# Designing an Antibody Fv Against a Barstar Domain-Containing Protein

The target was a barstar (barnase inhibitor) domain-containing protein from Flavobacteriia: MHELKPHSGWESRYRATEDPRCPFYLEQGAPEMGYHRMYDFVIHPEWDSVGCETLFVKQLFADYEQGYVVLELIGEWNDAIHNDVMEVKRRFADPLLVQGIDKFLLIADNLLNFHAGESDYYAEWAEETEGGWVVMLNARDHVLQDLADARLTRYLWAGERYRFGGWRAQDPLALCQGVDQMIQRQLGF

The starting Fv, numbered sequentially along each chain, was: VH: EVKLVESGGGLVQPGGSLRLACATSGFKNSNGQFSWVRQPPGKALEWLGFIGTKSQGNTTEYSASVKGRFTISRDNSQSSLYLQMNTLRAEDSATYYCARYFNYNTYLKIYWGQGTLVTVSA VL: DIVMTQSPSSLAVSAGEKVTMNCKSSQSLLDEEEGLNFLAWYQQKPGQSPKLLIYWASNRASGVPDRFTGSGSGTDFALTISSVQAEDLAVYYCKQHISPVTFGGGTKLEIK

Computed backbone of the complex, before any changes:
Amino acid sequence: MHELKPHSGWESRYRATEDPRCPFYLEQGAPEMGYHRMYDFVIHPEWDSVGCETLFVKQLFADYEQGYVVLELIGEWNDAIHNDVMEVKRRFADPLLVQGIDKFLLIADNLLNFHAGESDYYAEWAEETEGGWVVMLNARDHVLQDLADARLTRYLWAGERYRFGGWRAQDPLALCQGVDQMIQRQLGF
Amino acid sequence: EVKLVESGGGLVQPGGSLRLACATSGFKNSNGQFSWVRQPPGKALEWLGFIGTKSQGNTTEYSASVKGRFTISRDNSQSSLYLQMNTLRAEDSATYYCARYFNYNTYLKIYWGQGTLVTVSA
Amino acid sequence: DIVMTQSPSSLAVSAGEKVTMNCKSSQSLLDEEEGLNFLAWYQQKPGQSPKLLIYWASNRASGVPDRFTGSGSGTDFALTISSVQAEDLAVYYCKQHISPVTFGGGTKLEIK
Repeated sequence: MHELKPHSGWESRYRATEDPRCPFYLEQGAPEMGYHRMYDFVIHPEWDSVGCETLFVKQLFADYEQGYVVLELIGEWNDAIHNDVMEVKRRFADPLLVQGIDKFLLIADNLLNFHAGESDYYAEWAEETEGGWVVMLNARDHVLQDLADARLTRYLWAGERYRFGGWRAQDPLALCQGVDQMIQRQLGF
Repeated sequence: EVKLVESGGGLVQPGGSLRLACATSGFKNSNGQFSWVRQPPGKALEWLGFIGTKSQGNTTEYSASVKGRFTISRDNSQSSLYLQMNTLRAEDSATYYCARYFNYNTYLKIYWGQGTLVTVSA
Repeated sequence: DIVMTQSPSSLAVSAGEKVTMNCKSSQSLLDEEEGLNFLAWYQQKPGQSPKLLIYWASNRASGVPDRFTGSGSGTDFALTISSVQAEDLAVYYCKQHISPVTFGGGTKLEIK
């Protein structure tokens, strides 16, 4: 039995269920009961659906003053079959862009697979951050290769330099600020 | 469409002060990193400093030539950048530019203003 | 501060010719953590604001023609224009951003 929960160590700093600006807030009418299933995996009910068949998420942190959000991913991101980037862009990114978020940190430790398709949503997302960024942290080697082969690393910051094994023990704002400083240093002006 | 427009330049006596503004338009927010660069007539570009993003704490860094005399600031309410120039000298005469960039990972787009002329003369 | 030295200070060529101009830094611009050279090239045509041509030593900025090529690493960098056109009349500046940002003195390109 493989059961993974989203990171809970930041709940003293931020709780998505108490944030009315969180895209997943409005689903809190009744407590979740039971487990989601994806292939042979049991997905803990603390994970939220983003409208995708094989990708589940949890918003771990948001700072609307500084424009940061942290989203933890689990499962398979499949643009080829399910157009998952459309669901992520429309259901998660678009509402937050309206709220002033322009720096999106995607925690990919549990992103098991990525399947590219033809989509303009990555370019649209990157452009709409207007000098912010979309970072995929801790993506697995084969996921990184698939992103690179699809030329999506033009729009998503990902790779060996975005590996932070100790991220769970860090303050979420400090983590976001560290990533931002690293990106800004590369292009310095 | 994205624009940067510098203003506030003009003729000033040595020892005087000027405040340059960089008005931004066409952005959804003004949280970006900005730099000021000047160019004396017929001479090379000179970087003056920058102001970091809000998430970086609006930190500033200055070139040695202007540190202590010039101050870069951001007005959160007006989507504007400012360069406060104090104790002006003849060698500060130049065209002053502001610049902002958008970054995609392997693409960089930089926007420059058209510049505003500062002449320091007795 | 890192001193950026450009050479030559000026040159004149005929349209269609290949030109190379050089930029030397007083210390390495190769950032070991990123594996990138923090060196950029700018073009400034008469009466205009500067325009970014090359960043990270060899990456062309959006909309920059293929005839512009950046090369080099560490302390020695070059900008090459493979077939100069009349519109390439400008002063070219290299810039580093290790800390603090500094520009080179420029290379003026004239078309005979």

Every structure and binding outcome described here was predicted by computation, and none was measured.

## CDR-L1, CDR-H1 and CDR-L2

The first design changed VL leucine 36 to tyrosine and gave a predicted loss against the starting Fv, the initial incumbent. Leu36, in CDR-L1, had only grazed the target's Gln186. With tyrosine there, the complex could not be modelled reliably. The larger ring may have crowded this edge of the interface, although no dependable structure showed a clash.

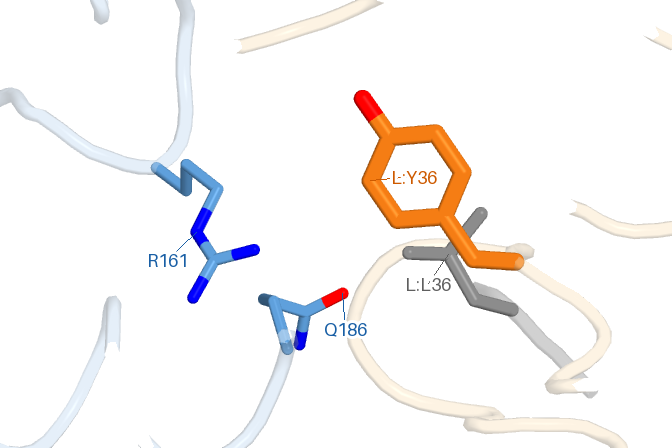
VL leucine 36 to tyrosine near the target's Arg161 and Gln186, with the old side chain gray, the new one orange and target residues blue. In every panel, a dashed line is a polar contact in that particular model; the discussion ignores those that don't recur across predictions.

Mutating VH glycine 26 to serine was expected to hurt binding. Gly26, in CDR-H1, had no persistent contact with the target, and the variant's position on the target was uncertain, so contacts did not explain the result. Glycine permits backbone angles that other residues resist, and the loop may have needed that freedom.

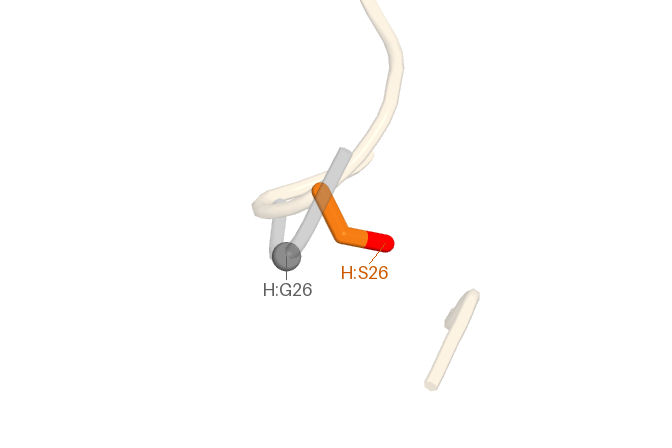
VH glycine 26 to serine, with no target residue close enough to be drawn.

With VL tryptophan 56 changed to serine, the modelled interaction got weaker. This CDR-L2 tryptophan had rested against the target's Gln186 and hydrogen-bonded to its backbone. The variant yielded no trustworthy binding geometry. Serine can form hydrogen bonds, but it probably lacked both the reach and the broad surface of the indole. The starting Fv remained the incumbent.

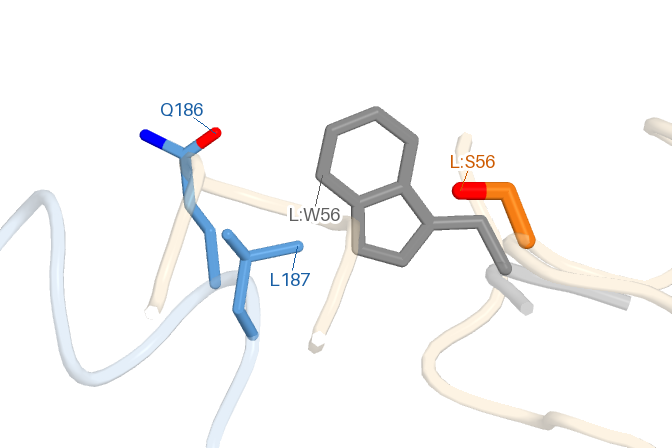
VL tryptophan 56 to serine beside the target's Gln186 and Leu187, with the variant laid onto the earlier design's pose.

## The VH loops

Changing VH tyrosine 101 to valine produced a large predicted gain. Tyr101, in CDR-H3, had lain against the target's Leu187 and Phe189, the last residue of the target sequence. Valine kept those contacts, while Phe189 also came to touch VH Val37 and VL Lys95. The smaller hydrophobic side chain probably let the phenyl ring settle deeper between the two variable domains. Although VL Glu34 lost its salt bridge to the target's Arg185, this design became the incumbent.

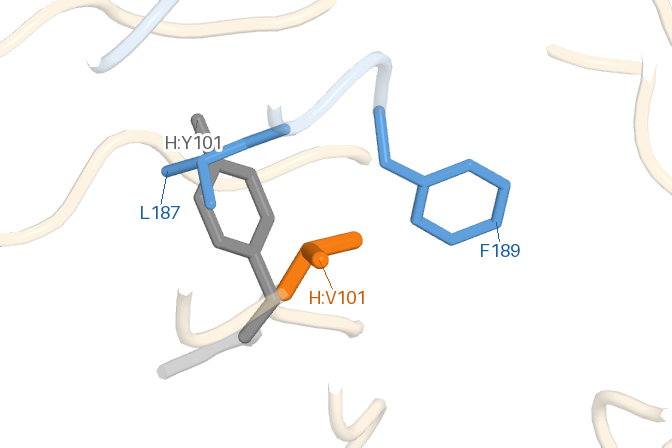
VH tyrosine 101 to valine beside the target's Leu187 and Phe189, with the old binder laid onto the new pose.

The mutation of VH asparagine 31 to aspartate was predicted to diminish binding sharply. In the incumbent, this CDR-H1 asparagine hydrogen-bonded to the target's Asp102 and Lys103 and to the backbone of Thr129 and Glu130, and it touched Gly131. No reliable complex emerged for the variant. Aspartate has nearly the same shape, but it cannot donate hydrogen bonds as an amide does, and its negative charge was probably unwelcome near the target's Asp102 and Glu130.

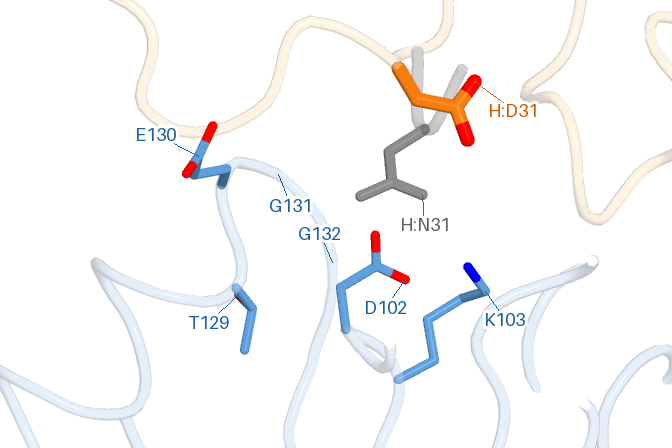
VH asparagine 31 to aspartate near the target's Asp102, Lys103, Thr129 and Glu130, with the variant laid onto the earlier design's pose.

Replacing VH asparagine 105 with glycine was computed to be favorable. The CDR-H3 asparagine had hydrogen-bonded to the backbone of the target's Thr153 and leaned on Trp157, whereas glycine bonded to Trp157 through its own backbone. Elsewhere, VH Lys28 and Phe102 reached the target's Glu130, and VH Trp47 met Phe189. In exchange, VH Asn31, Ser35 and Lys54 gave up hydrogen bonds to the target's Lys103, Phe189 and Glu65, respectively. Such widespread changes suggested that removing the side chain let the loop, and the Fv with it, seat differently. This design took over as incumbent, carrying VH Val101 and Gly105.

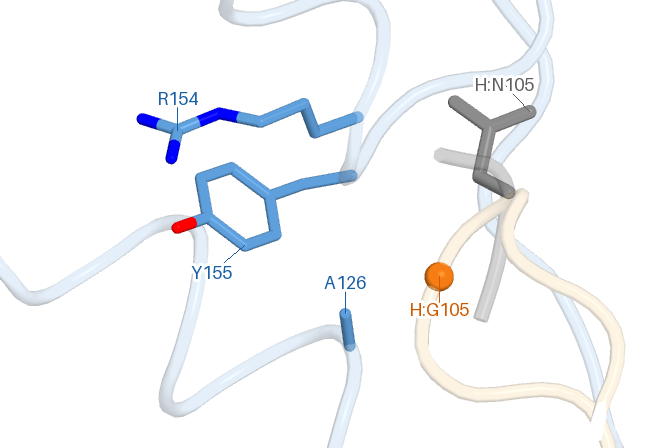
VH asparagine 105 to glycine near the target's Ala126, Arg154 and Tyr155, with the old binder laid onto the new pose.

## Facing the target's Arg185 and Arg154

Predicted binding was essentially unchanged when VL aspartate 31 was mutated to isoleucine. Asp31, in CDR-L1, had formed a salt bridge with the target's Arg185, and isoleucine made no lasting contact. The bridge may have been worth little because water competes for exposed charges, or because nearby VL Glu33 could also pair with that arginine. The incumbent kept its aspartate.

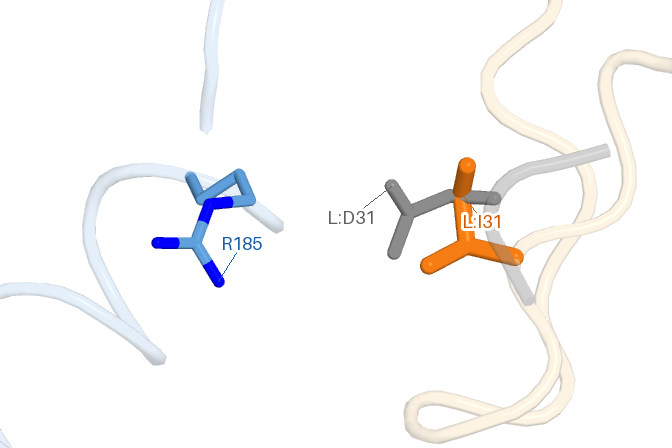
VL aspartate 31 to isoleucine beside the target's Arg185.

The design that changed VH tyrosine 107 to aspartate was expected neither to help nor to hurt. The CDR-H3 tyrosine had rested on the target's Arg154. Aspartate made no consistent contact, despite its complementary charge, and neighbouring VH Thr106 slipped off the target's Leu156. The ring's contact thus appeared dispensable, and placing an acid near an arginine was not enough to create a salt bridge. The mutation was not retained.

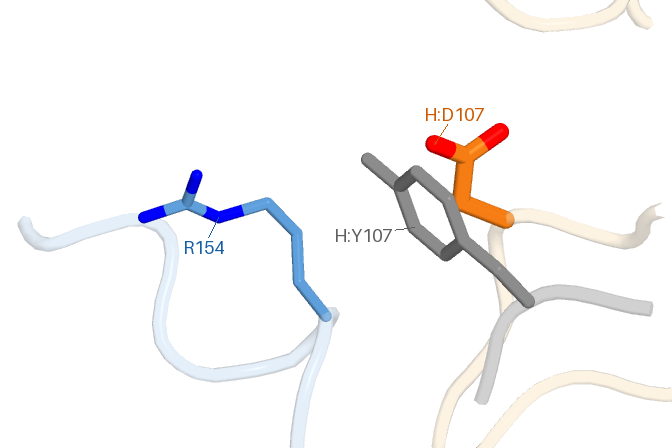
VH tyrosine 107 to aspartate beside the target's Arg154.

A predicted loss followed the mutation of VL phenylalanine 38 to leucine. The CDR-L1 phenylalanine had covered the target's Arg185 and Gln186, but leucine only brushed Arg185. VH Thr106 again lost the target's Leu156. New contacts from VH Lys28 to the backbone of the target's Glu128, and from VL Val101 to Phe189, did not compensate. A flat aromatic ring probably suited the long arginine and glutamine side chains better than a smaller, branched one.

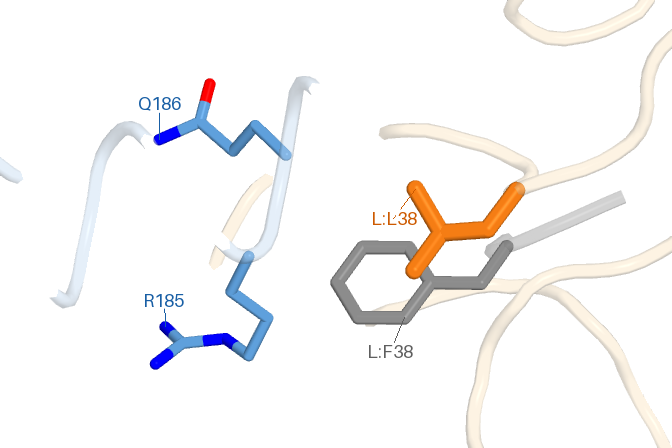
VL phenylalanine 38 to leucine beside the target's Arg185 and Gln186.

## The middle of CDR-H3

Mutating VH threonine 106 to leucine was computed to be unfavorable. Threonine had hydrogen-bonded to the backbone of the target's Thr153 and Arg154 while fitting against Arg154, Leu156 and Trp157. Leucine preserved the main-chain bond with Arg154 and still touched Arg154 and Trp157, but it lost the side-chain hydrogen bonds and the Leu156 contact. The target's Phe189 also lost contacts with VH Trp47, VL Lys95 and VL Phe103. The threonine hydroxyl seemed to anchor the loop in a way that extra hydrophobic bulk could not replace.

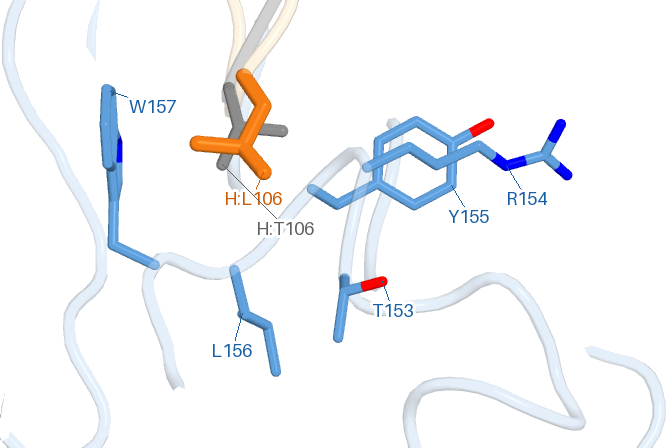
VH threonine 106 to leucine beside the target's Thr153, Arg154, Leu156 and Trp157.

The modelled interaction became much weaker on changing VH asparagine 103 to arginine. Asn103 had sat against the target's Gly131 and Leu187 and hydrogen-bonded to the backbone of Gly132. Arginine kept Leu187 and reached Trp157, but let go of both glycines. Further along the loop, VH Gly105 lost its bond to the target's Trp157, and VH Thr106 lost a hydrogen bond and its packing with Arg154. The long, charged side chain probably displaced CDR-H3 from a site suited to a compact amide.

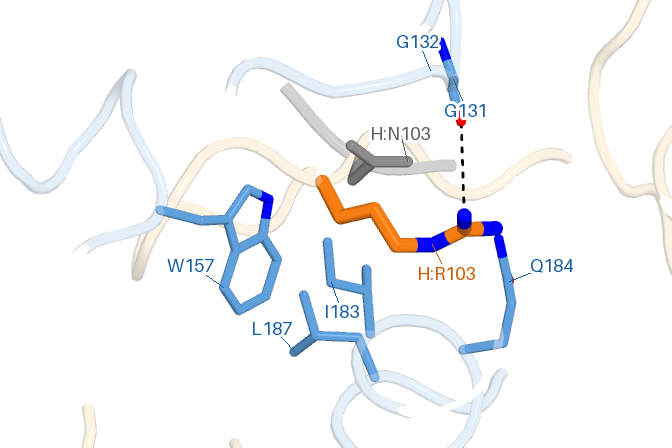
VH asparagine 103 to arginine among the target's Gly131, Gly132, Trp157 and Leu187.

## Around the target's Gln186 and Glu127

Changing VL tryptophan 56 to tyrosine gave a large predicted loss. In the incumbent, the indole touched the target's Trp157 as well as Gln186, and it still hydrogen-bonded to the Gln186 backbone. As with serine, the variant could not be placed on the target with confidence. Aromatic character alone therefore seemed insufficient, and the site probably depended on the indole's size and the position of its NH group.

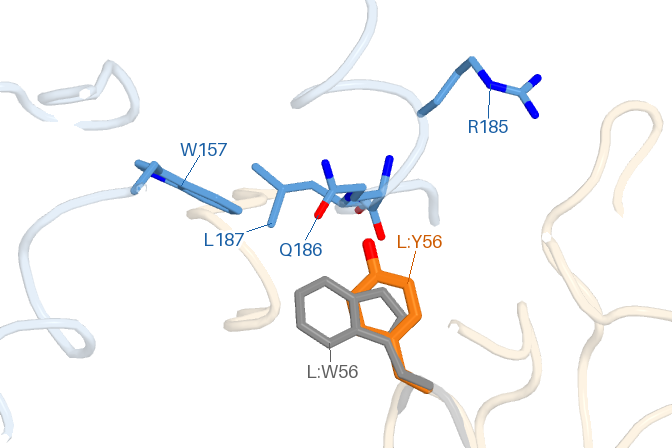
VL tryptophan 56 to tyrosine near the target's Trp157 and Gln186, with the variant laid onto the earlier design's pose.

Mutating VL leucine 36 to isoleucine left the modelled interaction about as strong as before. Leu36 by now touched the target's Arg161 and Gln186. Isoleucine kept only Gln186, while VL Val101 gained a contact with the target's Phe189. Together with the earlier tyrosine design, this suggested that the position tolerated a medium aliphatic side chain more readily than a large ring. The incumbent retained leucine.

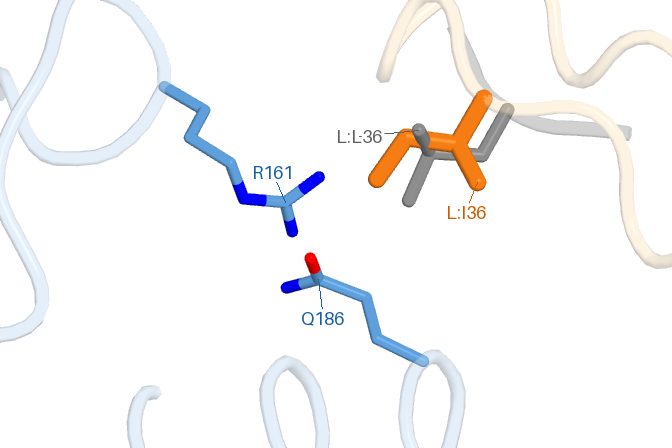
VL leucine 36 to isoleucine beside the target's Arg161 and Gln186.

The mutation of VH tyrosine 104 to isoleucine was predicted to boost binding. Both side chains lay against the target's Glu127, so the direct contact did not explain the difference. However, VH Asn29 gained a hydrogen bond to the backbone of the target's Glu130. A more compact residue in CDR-H3 may have allowed CDR-H1 to approach more closely. Ile104 was carried forward in the new incumbent.

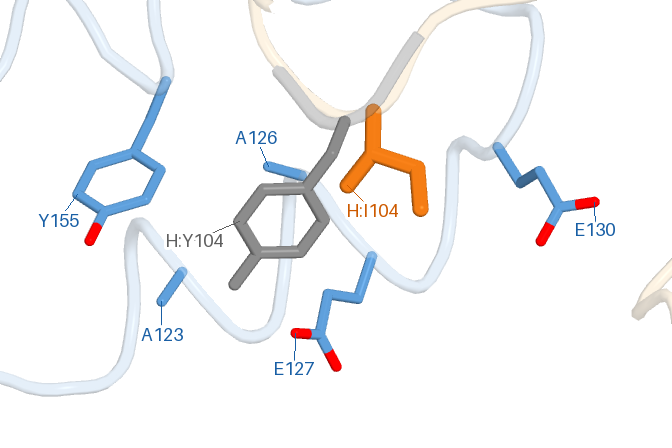
VH tyrosine 104 to isoleucine near the target's Ala123, Ala126, Glu127, Glu130 and Tyr155.

## CDR-L3 and the target's C-terminus

Replacing VL lysine 95 with tyrosine was expected to hurt considerably. The lysine had lain alongside the target's Phe189 and hydrogen-bonded to its backbone, whereas tyrosine made no sustained contact. The disturbance spread: VH Asn29 and Arg100 lost their hydrogen bond and salt bridge, respectively, to the target's Glu130, and VH Thr106 lost Leu156. A rigid, neutral ring was probably a poor substitute for a flexible cation near the target's terminal carboxylate.

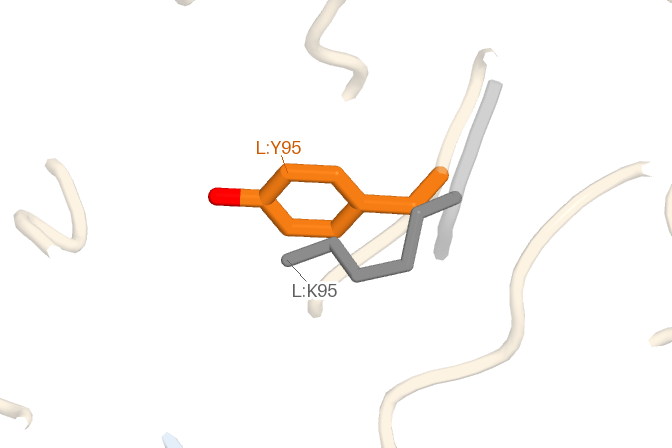
VL lysine 95 to tyrosine, with the old binder laid onto the new pose and no target residue close enough to be drawn.

Changing VL lysine 95 to arginine made no appreciable difference to predicted binding. Arginine stayed against the target's Phe189 but lacked the backbone hydrogen bond, while VH Phe102 and Asn103 gained contacts with the target's Gly131 and Trp157, respectively. Set beside the tyrosine design, this suggested that a long, positive side chain mattered more than that particular bond. The incumbent kept lysine.

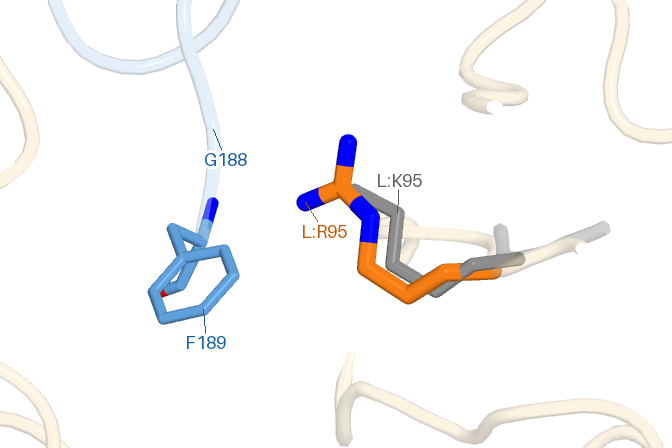
VL lysine 95 to arginine beside the target's Gly188 and Phe189.

## The interface as a whole

The best design combined three mutations in VH: tyrosine 101 to valine, tyrosine 104 to isoleucine and asparagine 105 to glycine. It showed a large predicted gain over the starting Fv, and its interface was modelled with confidence.

Its sequence was: VH: EVKLVESGGGLVQPGGSLRLACATSGFKNSNGQFSWVRQPPGKALEWLGFIGTKSQGNTTEYSASVKGRFTISRDNSQSSLYLQMNTLRAEDSATYYCARVFNIGTYLKIYWGQGTLVTVSA VL: DIVMTQSPSSLAVSAGEKVTMNCKSSQSLLDEEEGLNFLAWYQQKPGQSPKLLIYWASNRASGVPDRFTGSGSGTDFALTISSVQAEDLAVYYCKQHISPVTFGGGTKLEIK

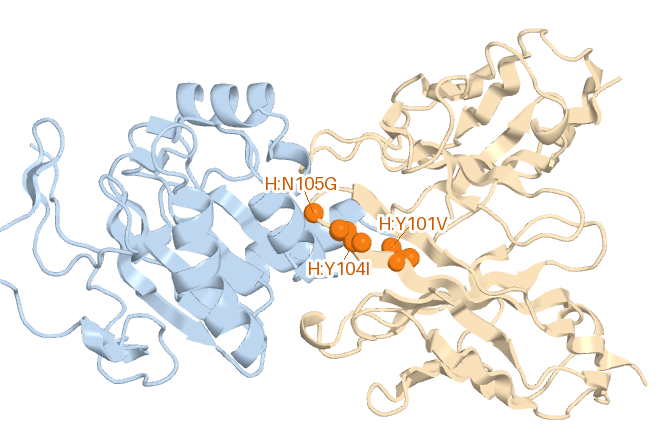
The whole final complex, with the target pale blue, the binder pale orange and the side chains that differ from the start as orange spheres.

The predictions favored a binder that enclosed the target's Phe189 between VH and VL, in a pocket including VH Val37, Trp47 and Val101 and VL Phe103, with lysine or arginine at VL 95. Every predicted gain came from a smaller side chain in CDR-H3: valine at VH 101, isoleucine at 104 and glycine at 105. Between and beside these, the models preferred compact polar residues that could bond to the target's backbone, namely VH Asn103 at Gly132 and VH Thr106 at Thr153 and Arg154.

On the VL side, the predictions favored Trp56 and Phe38 over the target's Gln186 and Arg185, with leucine or isoleucine at position 36. VL Asp31 and VH Tyr107 could each be replaced at little predicted cost. The models argued against shrinking those two VL aromatics, placing tyrosine at VL 36 or 95, enlarging VH 103 or 106, replacing VH Gly26 with serine, or bringing a negative charge to VH 31 beside the target's acidic residues.